The target is a bacterial cysteine-rich CPCC domain-containing protein.

Target sequence: MRKDWFEWYVNELGKAKKWVKFRARYLCPCCFMPTLDERASYDICPICFWEDDGQDSDDADVVRYGPNSDYSLTEARINFNKLFTMYRKTEANIDLLALLRKRETGRRTLYEALQNAIESNSDDDWSIAMDIEVRYRELDFDS

Starting nanobody, numbered sequentially rather than by an antibody scheme: EVQLVESGGGLVQAGGSLRLSCVASGILTDDNIMAWYRQPPGNERDWVATIYRGKAIYADSVKGRFTVSRDNAKNTLYLQMNSLEPEDTATYYCWDLDRDIWGQGTLVTVSS

Predicted complex (target, then binder):
Amino acid sequence: MRKDWFEWYVNELGKAKKWVKFRARYLCPCCFMPTLDERASYDICPICFWEDDGQDSDDADVVRYGPNSDYSLTEARINFNKLFTMYRKTEANIDLLALLRKRETGRRTLYEALQNAIESNSDDDWSIAMDIEVRYRELDFDS
Amino acid sequence: EVQLVESGGGLVQAGGSLRLSCVASGILTDDNIMAWYRQPPGNERDWVATIYRGKAIYADSVKGRFTVSRDNAKNTLYLQMNSLEPEDTATYYCWDLDRDIWGQGTLVTVSS
Repeated sequence: MRKDWFEWYVNELGKAKKWVKFRARYLCPCCFMPTLDERASYDICPICFWEDDGQDSDDADVVRYGPNSDYSLTEARINFNKLFTMYRKTEANIDLLALLRKRETGRRTLYEALQNAIESNSDDDWSIAMDIEVRYRELDFDS
Repeated sequence: EVQLVESGGGLVQAGGSLRLSCVASGILTDDNIMAWYRQPPGNERDWVATIYRGKAIYADSVKGRFTVSRDNAKNTLYLQMNSLEPEDTATYYCWDLDRDIWGQGTLVTVSS
């Protein structure tokens, strides 16, 4: 049965006083995975590339023109669902999207490992996901 | 240069079983992150399973039916596929995350 991660995220956000955590990590508001060490600290999610400026569901339609340029969180979520990245498909983004496609398999592996860790809530699955994240961050996109 | 070669594909009836092999020309250890992907006819590659240090994670569509294992002495990754369904028909690829390399694939056809 395929999980609706948006519905899950919204439900968890409703339970939290401010921001949602899993295993001492904050959930990225774009891809919903526990990839952020802090919220509102401009950390870049390694899966979707949303740069966290503190936006979340309650102001998702706002375009701040900050680190995420002219993207709203709402658009970023739509793009991630369709393209596995926050970025829209435009002629200006062709080279960027081509680069991201070369490493999409690694990002998907990390994404699936994190989802599995959330569903199982096991220490071993979390450890596997963290090791995958380290290896993914060590890959050289230029080589 | 390291190469990956998949084998073991073929025609099998629904409900049947098949074991795929992925042989690496270089050394594999438990620290290598390896995965199986599949590409159904006319579709994109879908993730199937990943193995790291003897632990495996699986796509929801194959959980309980597929098992990944590794024999480091033979530099071989295995995919045991049980209770096969026609929807499992695809070309199966192994992938080495650390080296970012793919095999050439092996075709599995599941008939009704």

Every structure and effect on binding described here comes from computation, not experiment.

## Step 1: L97N

The substitution L97N, in CDR3, sends computed binding sharply down. The binder's Leu97 rests against target Arg135, whereas the asparagine variant has no reliably modelled binding position. Losing a nonpolar contact may be costly in this arrangement, and the starting sequence remains the best design so far.

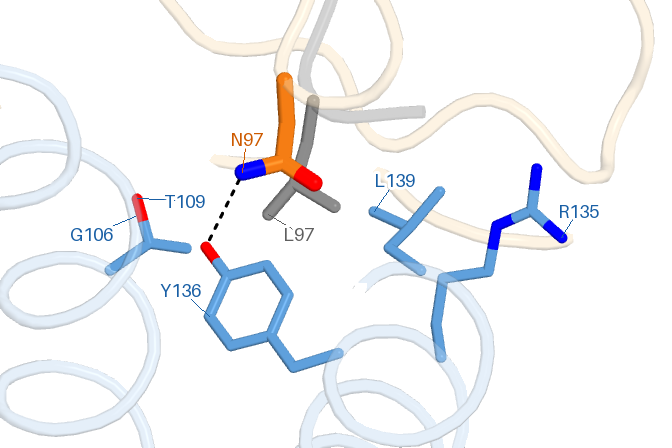
L97N near target Arg135, Tyr136 and Leu139, with the old side chain in gray, the new one in orange and target residues in blue. These views use one predicted model apiece and draw its polar contacts as dashes; a bond that most other predictions lack is treated as absent in the text.

## Step 2: I33M, R53Y and L97E

Together, I33M, R53Y and L97E have a strongly negative predicted effect. In the binder, Ile33 of CDR1 lies against target Ile132 and Arg135, Arg53 of CDR2 only grazes target Asp131, and Leu97 also meets target Arg135. The variant cannot be placed with confidence and is discarded. Two nonpolar contacts are altered at once, so no single substitution can be blamed.

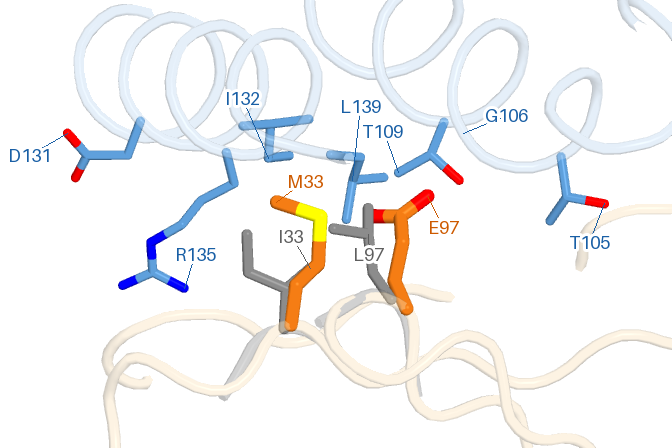
I33M and L97E overlaid on the earlier pose, near target Ile132 and Arg135.

## Step 3: I33E

With I33E alone, computed binding falls steeply. Glutamate might in principle pair with target Arg135, but no dependable complex emerges. It probably makes a poor replacement for isoleucine beside the nonpolar target Ile132, and it also brings negative charge near target Asp131. The binder keeps Ile33.

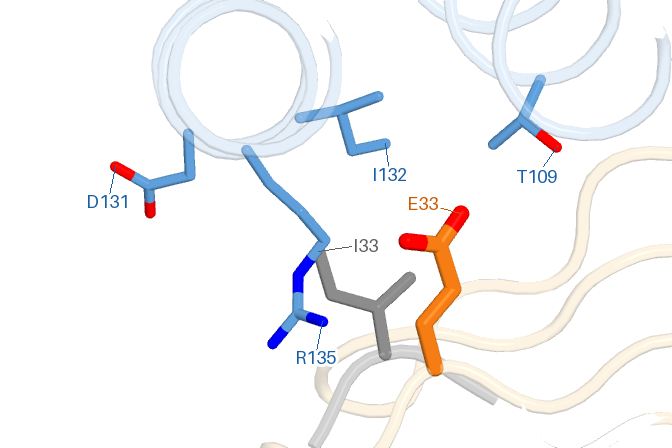
I33E beside target Asp131, Ile132 and Arg135.

## Step 4: I57F and D100Y

The predicted effect of I57F with D100Y is positive, and the pair is carried forward. In CDR2, the binder's Ile57 touches target Ala113 and Asn116, while Phe57 spreads across target Thr109, Glu112, Ala113 and Ile132. A broad ring plausibly suits this largely nonpolar helical surface. In CDR3, binder position 100 gives up a salt bridge to target Arg103, and the new tyrosine only brushes target Asp142.

The nanobody also shifts. Its Thr50 gains a hydrogen bond to target Thr109, its Tyr37 trades one with that residue for one with target Thr105, and its Tyr52 loses one to target Arg135. The contacts point toward Phe57, but the two substitutions are not separated.

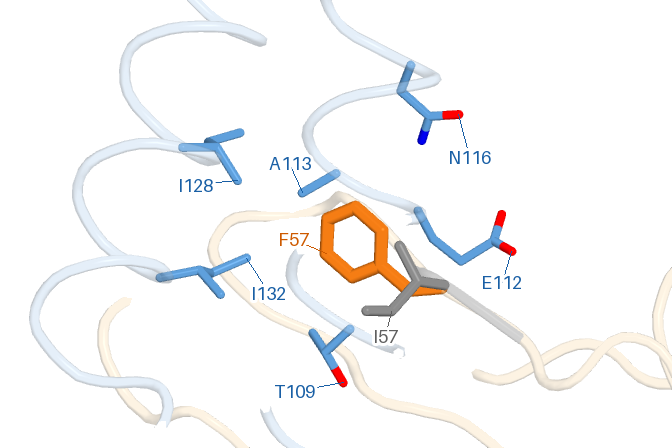
I57F among target Thr109, Glu112, Ala113 and Ile132, with the old binder overlaid on the new pose.

## Step 5: N32T, R53K and Y58F

Computed binding goes up with N32T, R53K and Y58F, making this the best design so far. The binder's Lys53 keeps the salt bridge that Arg53 now forms with target Asp131, and adds contact with target Ile128. Lysine can serve both, with a charged tip on a nonpolar stem. Before and after, binder position 32 has no consistent partner and position 58 hardly reaches target Glu112. The added packing may help, although contacts with target Thr105 and Thr109 are lost elsewhere and the credit belongs to the set.

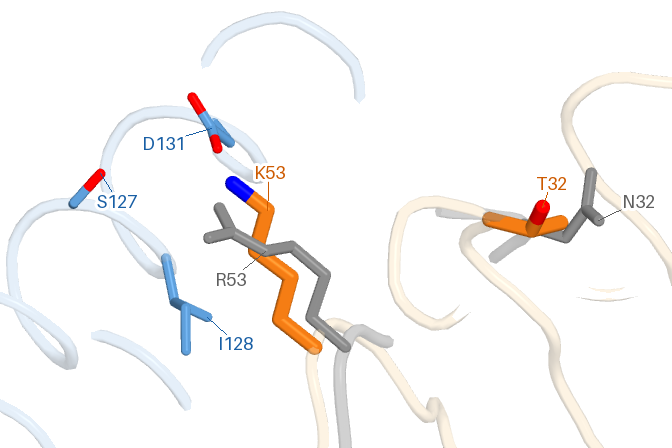
R53K and N32T, shown with target Ser127, Ile128 and Asp131.

## Step 6: Y52F and F57R

Combining Y52F and F57R lowers computed binding greatly. The binder's Tyr52 sits against target Ile128, Asp131 and Ile132 and hydrogen-bonds to the aspartate, which phenylalanine cannot do through its side chain. Arginine at binder position 57 meanwhile puts a charge where a ring covers target Ala113 and Ile132. Either could explain the lack of a credible complex, and neither is retained.

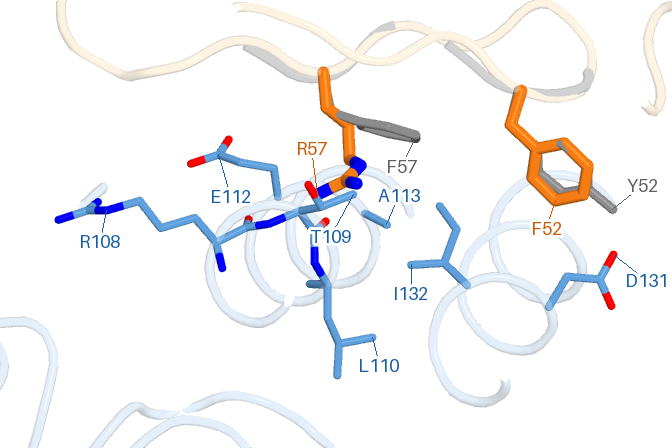
Y52F and F57R overlaid on the earlier pose, near target Glu112, Ala113, Asp131 and Ile132.

## Step 7: Y52H and L97R

For Y52H with L97R, the predicted effect is heavily negative. The nanobody is modelled at a different site. Its residue 52 leaves target Ile128, Asp131 and Ile132 to hydrogen-bond with target Ser69. Its residue 97, by now against target Glu138 and Leu139, instead forms a salt bridge with target Glu51 and hydrogen bonds with target Asn68 and the Pro67 backbone. These polar contacts apparently do not make up for leaving the helices, and the variant is dropped.

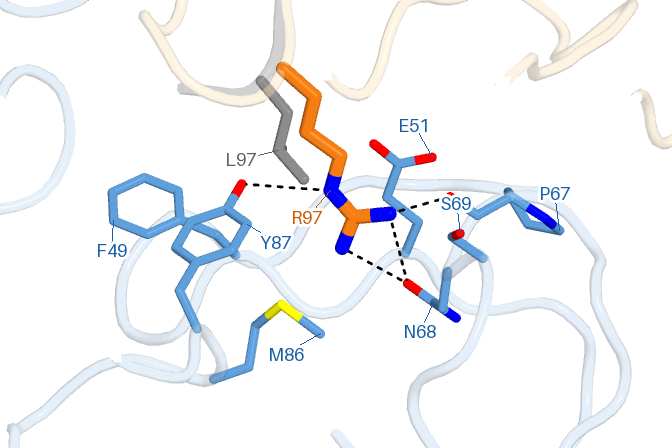
L97R near target Glu51, Pro67 and Asn68, with the old binder overlaid on the new pose.

## Step 8: F57L and Y100F

F57L and Y100F bring a large drop in computed binding. No trustworthy placement is found, although both substitutions are conservative. The binder's Tyr100 scarcely meets target Glu138, whereas its Phe57 covers target Glu112, Ala113, Ile128 and Ile132. Loss of that flat ring is therefore the likelier cause, and both original residues stay.

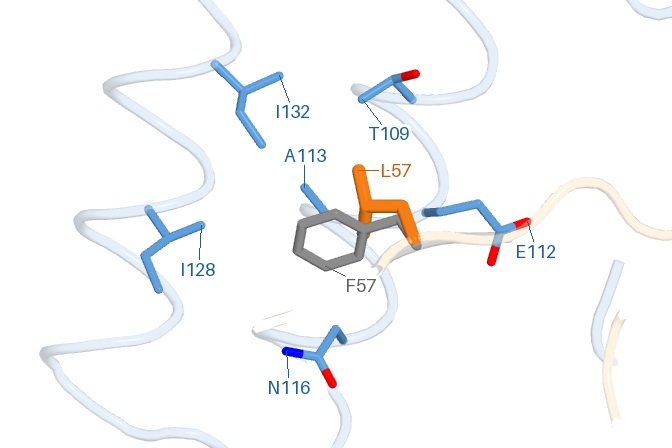
F57L overlaid on the earlier pose, among target Glu112, Ala113, Ile128 and Ile132.

## Step 9: Y52K and Y100H

The pair Y52K and Y100H has a markedly negative predicted effect and is set aside. Lysine could complement target Asp131, but it lacks the ring that the binder's Tyr52 lays against target Ile128 and Ile132. Binder position 100 has little contact to lose, so suspicion falls on position 52, though the modelled complex is too uncertain to confirm this.

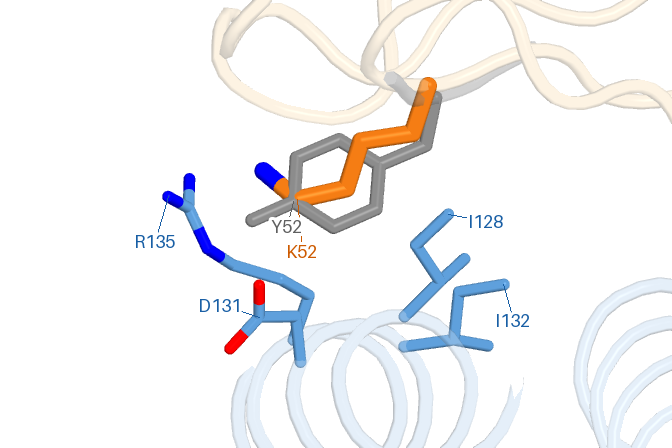
Y52K beside target Ile128, Asp131 and Ile132.

## Step 10: L97D

Computed binding rises sharply with L97D, which joins the best design so far. Binder residue 97 moves from target Glu138 and Leu139 to target Thr105 and Tyr136, forming a hydrogen bond with the tyrosine. In the framework, the binder's Tyr37 gains hydrogen bonds to target Thr105, and its Glu44 pairs with target Lys89. Lost in exchange are the salt bridge from binder Asp46 to target Arg101 and the contacts of binder Trp47 with target Thr105 and Thr109.

A short polar side chain seems to suit this spot between two hydroxyl-bearing residues. Yet the similarly sized asparagine fares poorly in step 1, so the benefit may depend on the charge or on the substitutions acquired since.

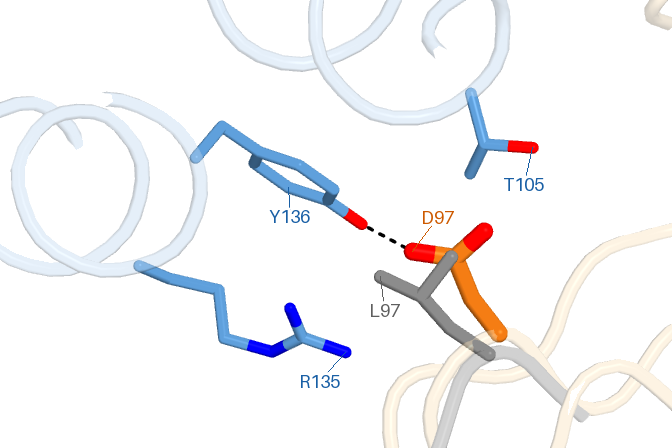
L97D near target Thr105, Arg135 and Tyr136, with the old binder overlaid on the new pose.

## Step 11: F57M

On its own, F57M takes computed binding far down. The binder's Phe57 spans target Thr109, Glu112, Ala113 and Ile132, but Met57 reaches only target Ala113 and Asn116, as the original isoleucine does. The framework's hydrogen bonds to target Thr105 and its salt bridge to target Lys89 also disappear, despite a new bridge from binder Lys63 to target Glu119. Phe57 is kept, and this isolated change suggests that its ring helps seat the whole nanobody.

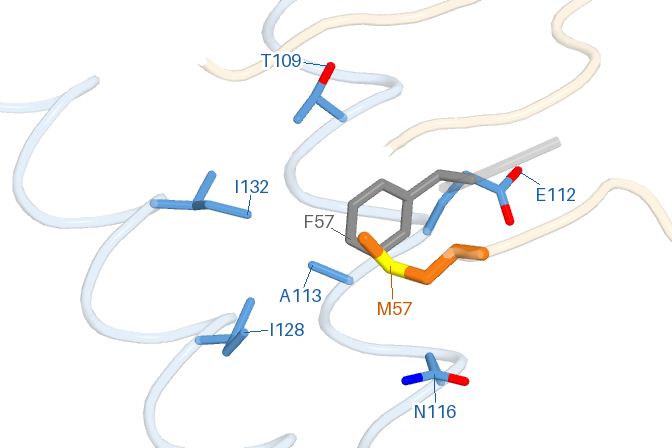
F57M among target Thr109, Glu112, Ala113, Asn116 and Ile132.

## Step 12: T50Q and K53N

T50Q with K53N is strongly negative in its predicted effect on binding. The binder's Thr50 fits against target Thr109 and hydrogen-bonds to it, a spacing that the longer glutamine may not preserve. Asparagine at binder position 53 cannot form the salt bridge to target Asp131 and has less reach toward target Ile128. With no convincing complex to distinguish these explanations, both substitutions are left behind.

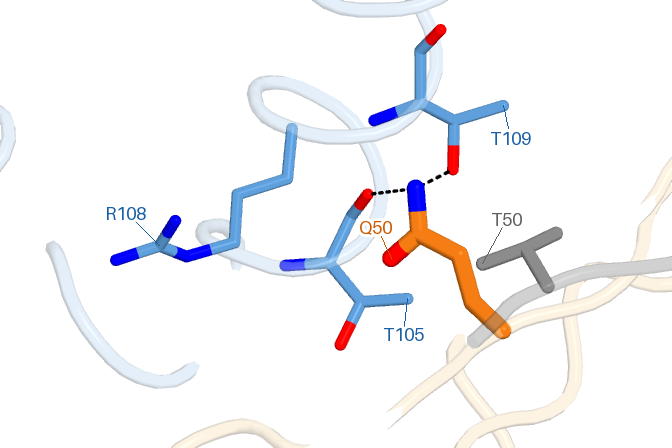
T50Q beside target Thr105, Arg108 and Thr109.

## Step 13: Y52W and F57P

After Y52W and F57P, computed binding is much lower. The binder's Trp52 keeps the tyrosine's contacts with target Asp131 and Ile132 and adds target Arg135, but neighboring Lys53 loses its salt bridge to the aspartate. Binder Pro57 retains target Thr109 and Glu112 while giving up Ala113 and Ile132. Reduced coverage of this nonpolar patch and the broken charge pair may both contribute, and the variant is not kept.

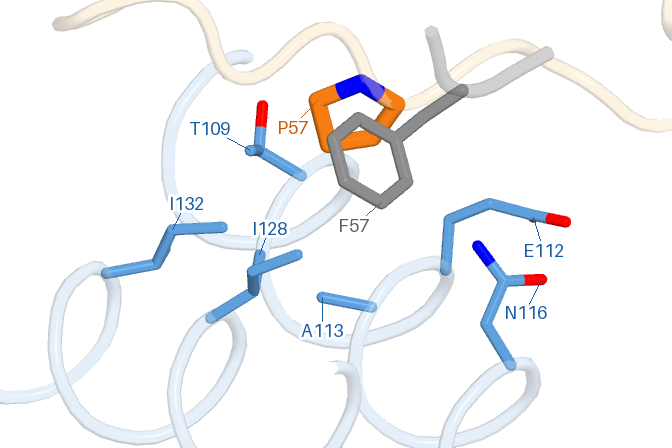
F57P near target Thr109, Glu112, Ala113 and Ile132.

## Step 14: D97F and Y100D

The predicted effect of D97F and Y100D is negative. The binder's Phe97 touches a wide area, including target Thr109, Ile132, Arg135, Tyr136 and Leu139, but forfeits the hydrogen bond to the tyrosine. Binder position 100 stays marginal, skimming target Lys102 instead of Leu139. The nanobody shifts, again losing its framework's hydrogen bonds to target Thr105 and salt bridge to target Lys89. Broader packing does not appear to repay these losses, so the binder keeps Asp97 and Tyr100.

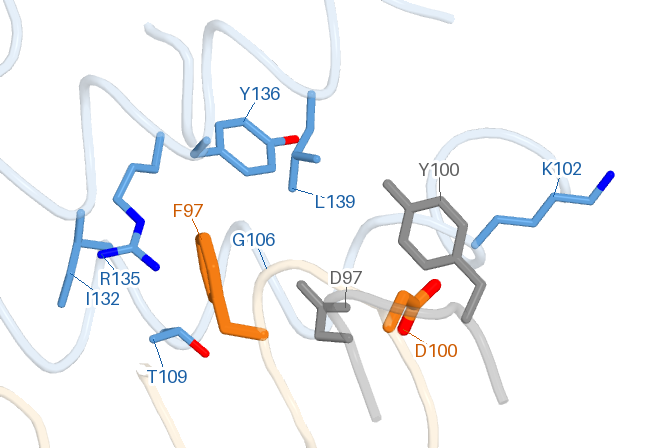
D97F and Y100D, shown with target Lys102, Ile132, Arg135, Tyr136 and Leu139.

## Step 15: I33L and D97T

I33L and D97T leave computed binding essentially unchanged. The binder's Leu33 keeps the isoleucine's contact with target Tyr136 but not with Arg135. Its Thr97 still nestles against target Thr105 and Tyr136, without the aspartate's hydrogen bond. In this combination, then, neither that bond nor the negative charge seems essential, and compact fit may matter more. The best design so far stands.

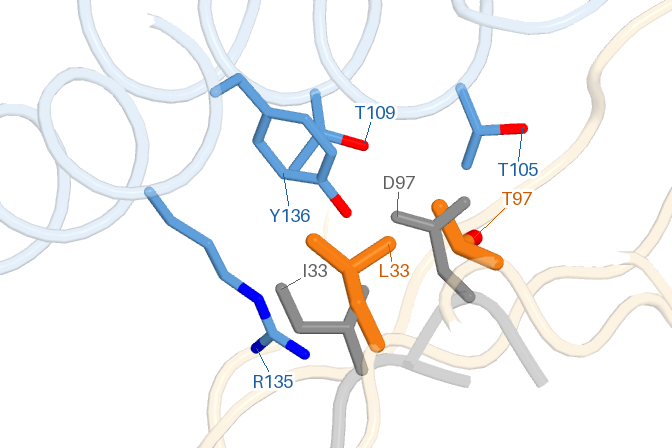
D97T and I33L near target Thr105, Arg135 and Tyr136.

## Step 16: A35S, Y52L and F57H

With A35S, Y52L and F57H, computed binding drops substantially. The binder's Ala35 has only a slight contact with target Thr105, but its Tyr52 and Phe57 both press on target Ile132. Removing one ring and making the other smaller and more polar probably undermines that shared packing. The variant has no well-defined position on the target and is not adopted.

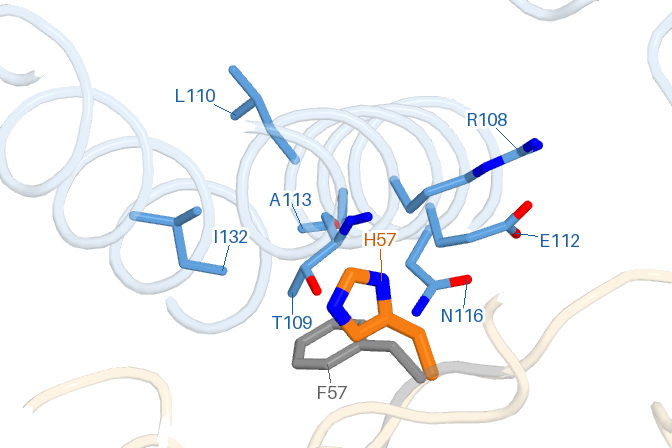
F57H overlaid on the earlier pose, among target Thr109, Glu112, Ala113 and Ile132.

## What the predictions favor

The best design overall is that of step 10, carrying N32T, R53K, I57F, Y58F, L97D and D100Y. Its interface is modelled with confidence, and its predicted binding is far above that of the start.

Final sequence: EVQLVESGGGLVQAGGSLRLSCVASGILTDDTIMAWYRQPPGNERDWVATIYKGKAFFADSVKGRFTVSRDNAKNTLYLQMNSLEPEDTATYYCWDDDRYIWGQGTLVTVSS

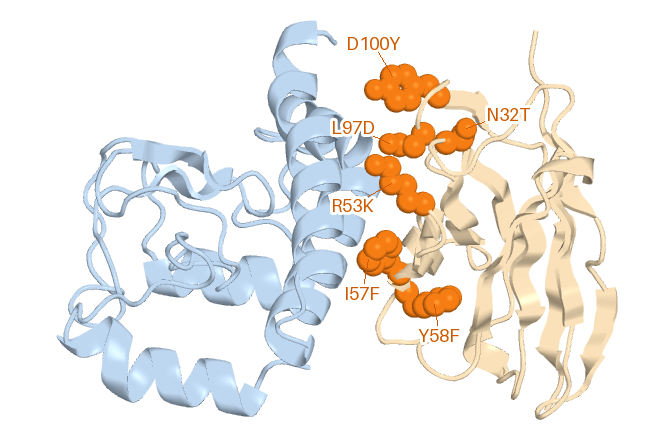
The final complex, with the target in pale blue, the binder in pale orange and side chains that differ from the start as orange spheres.

The predictions favor aromatic coverage of the target's helices by CDR2. Phenylalanine at binder position 57, over target Thr109, Glu112, Ala113 and Ile132, has the clearest support. Beside it, binder Tyr52 meets target Asp131 and Ile132, Lys53 pairs with target Asp131, and Thr50 hydrogen-bonds to target Thr109, although these three are only ever replaced in combination. Near target Tyr136, the preference is for a branched nonpolar residue at binder position 33 and, with Phe57 in place, a compact aspartate or threonine at 97.

Polar contacts complete the modelled interface. Binder Tyr37 and Trp95 hydrogen-bond to target Thr105, while salt bridges join binder Glu44 to target Lys89 and Arg101, binder Lys63 to target Glu112, and binder Asp98 to target Arg135. Binder positions 32, 58 and 100 make little direct contact. The predictions argue against giving up Phe57 or Tyr52, placing glutamate at position 33, or putting a long or bulky side chain at position 97.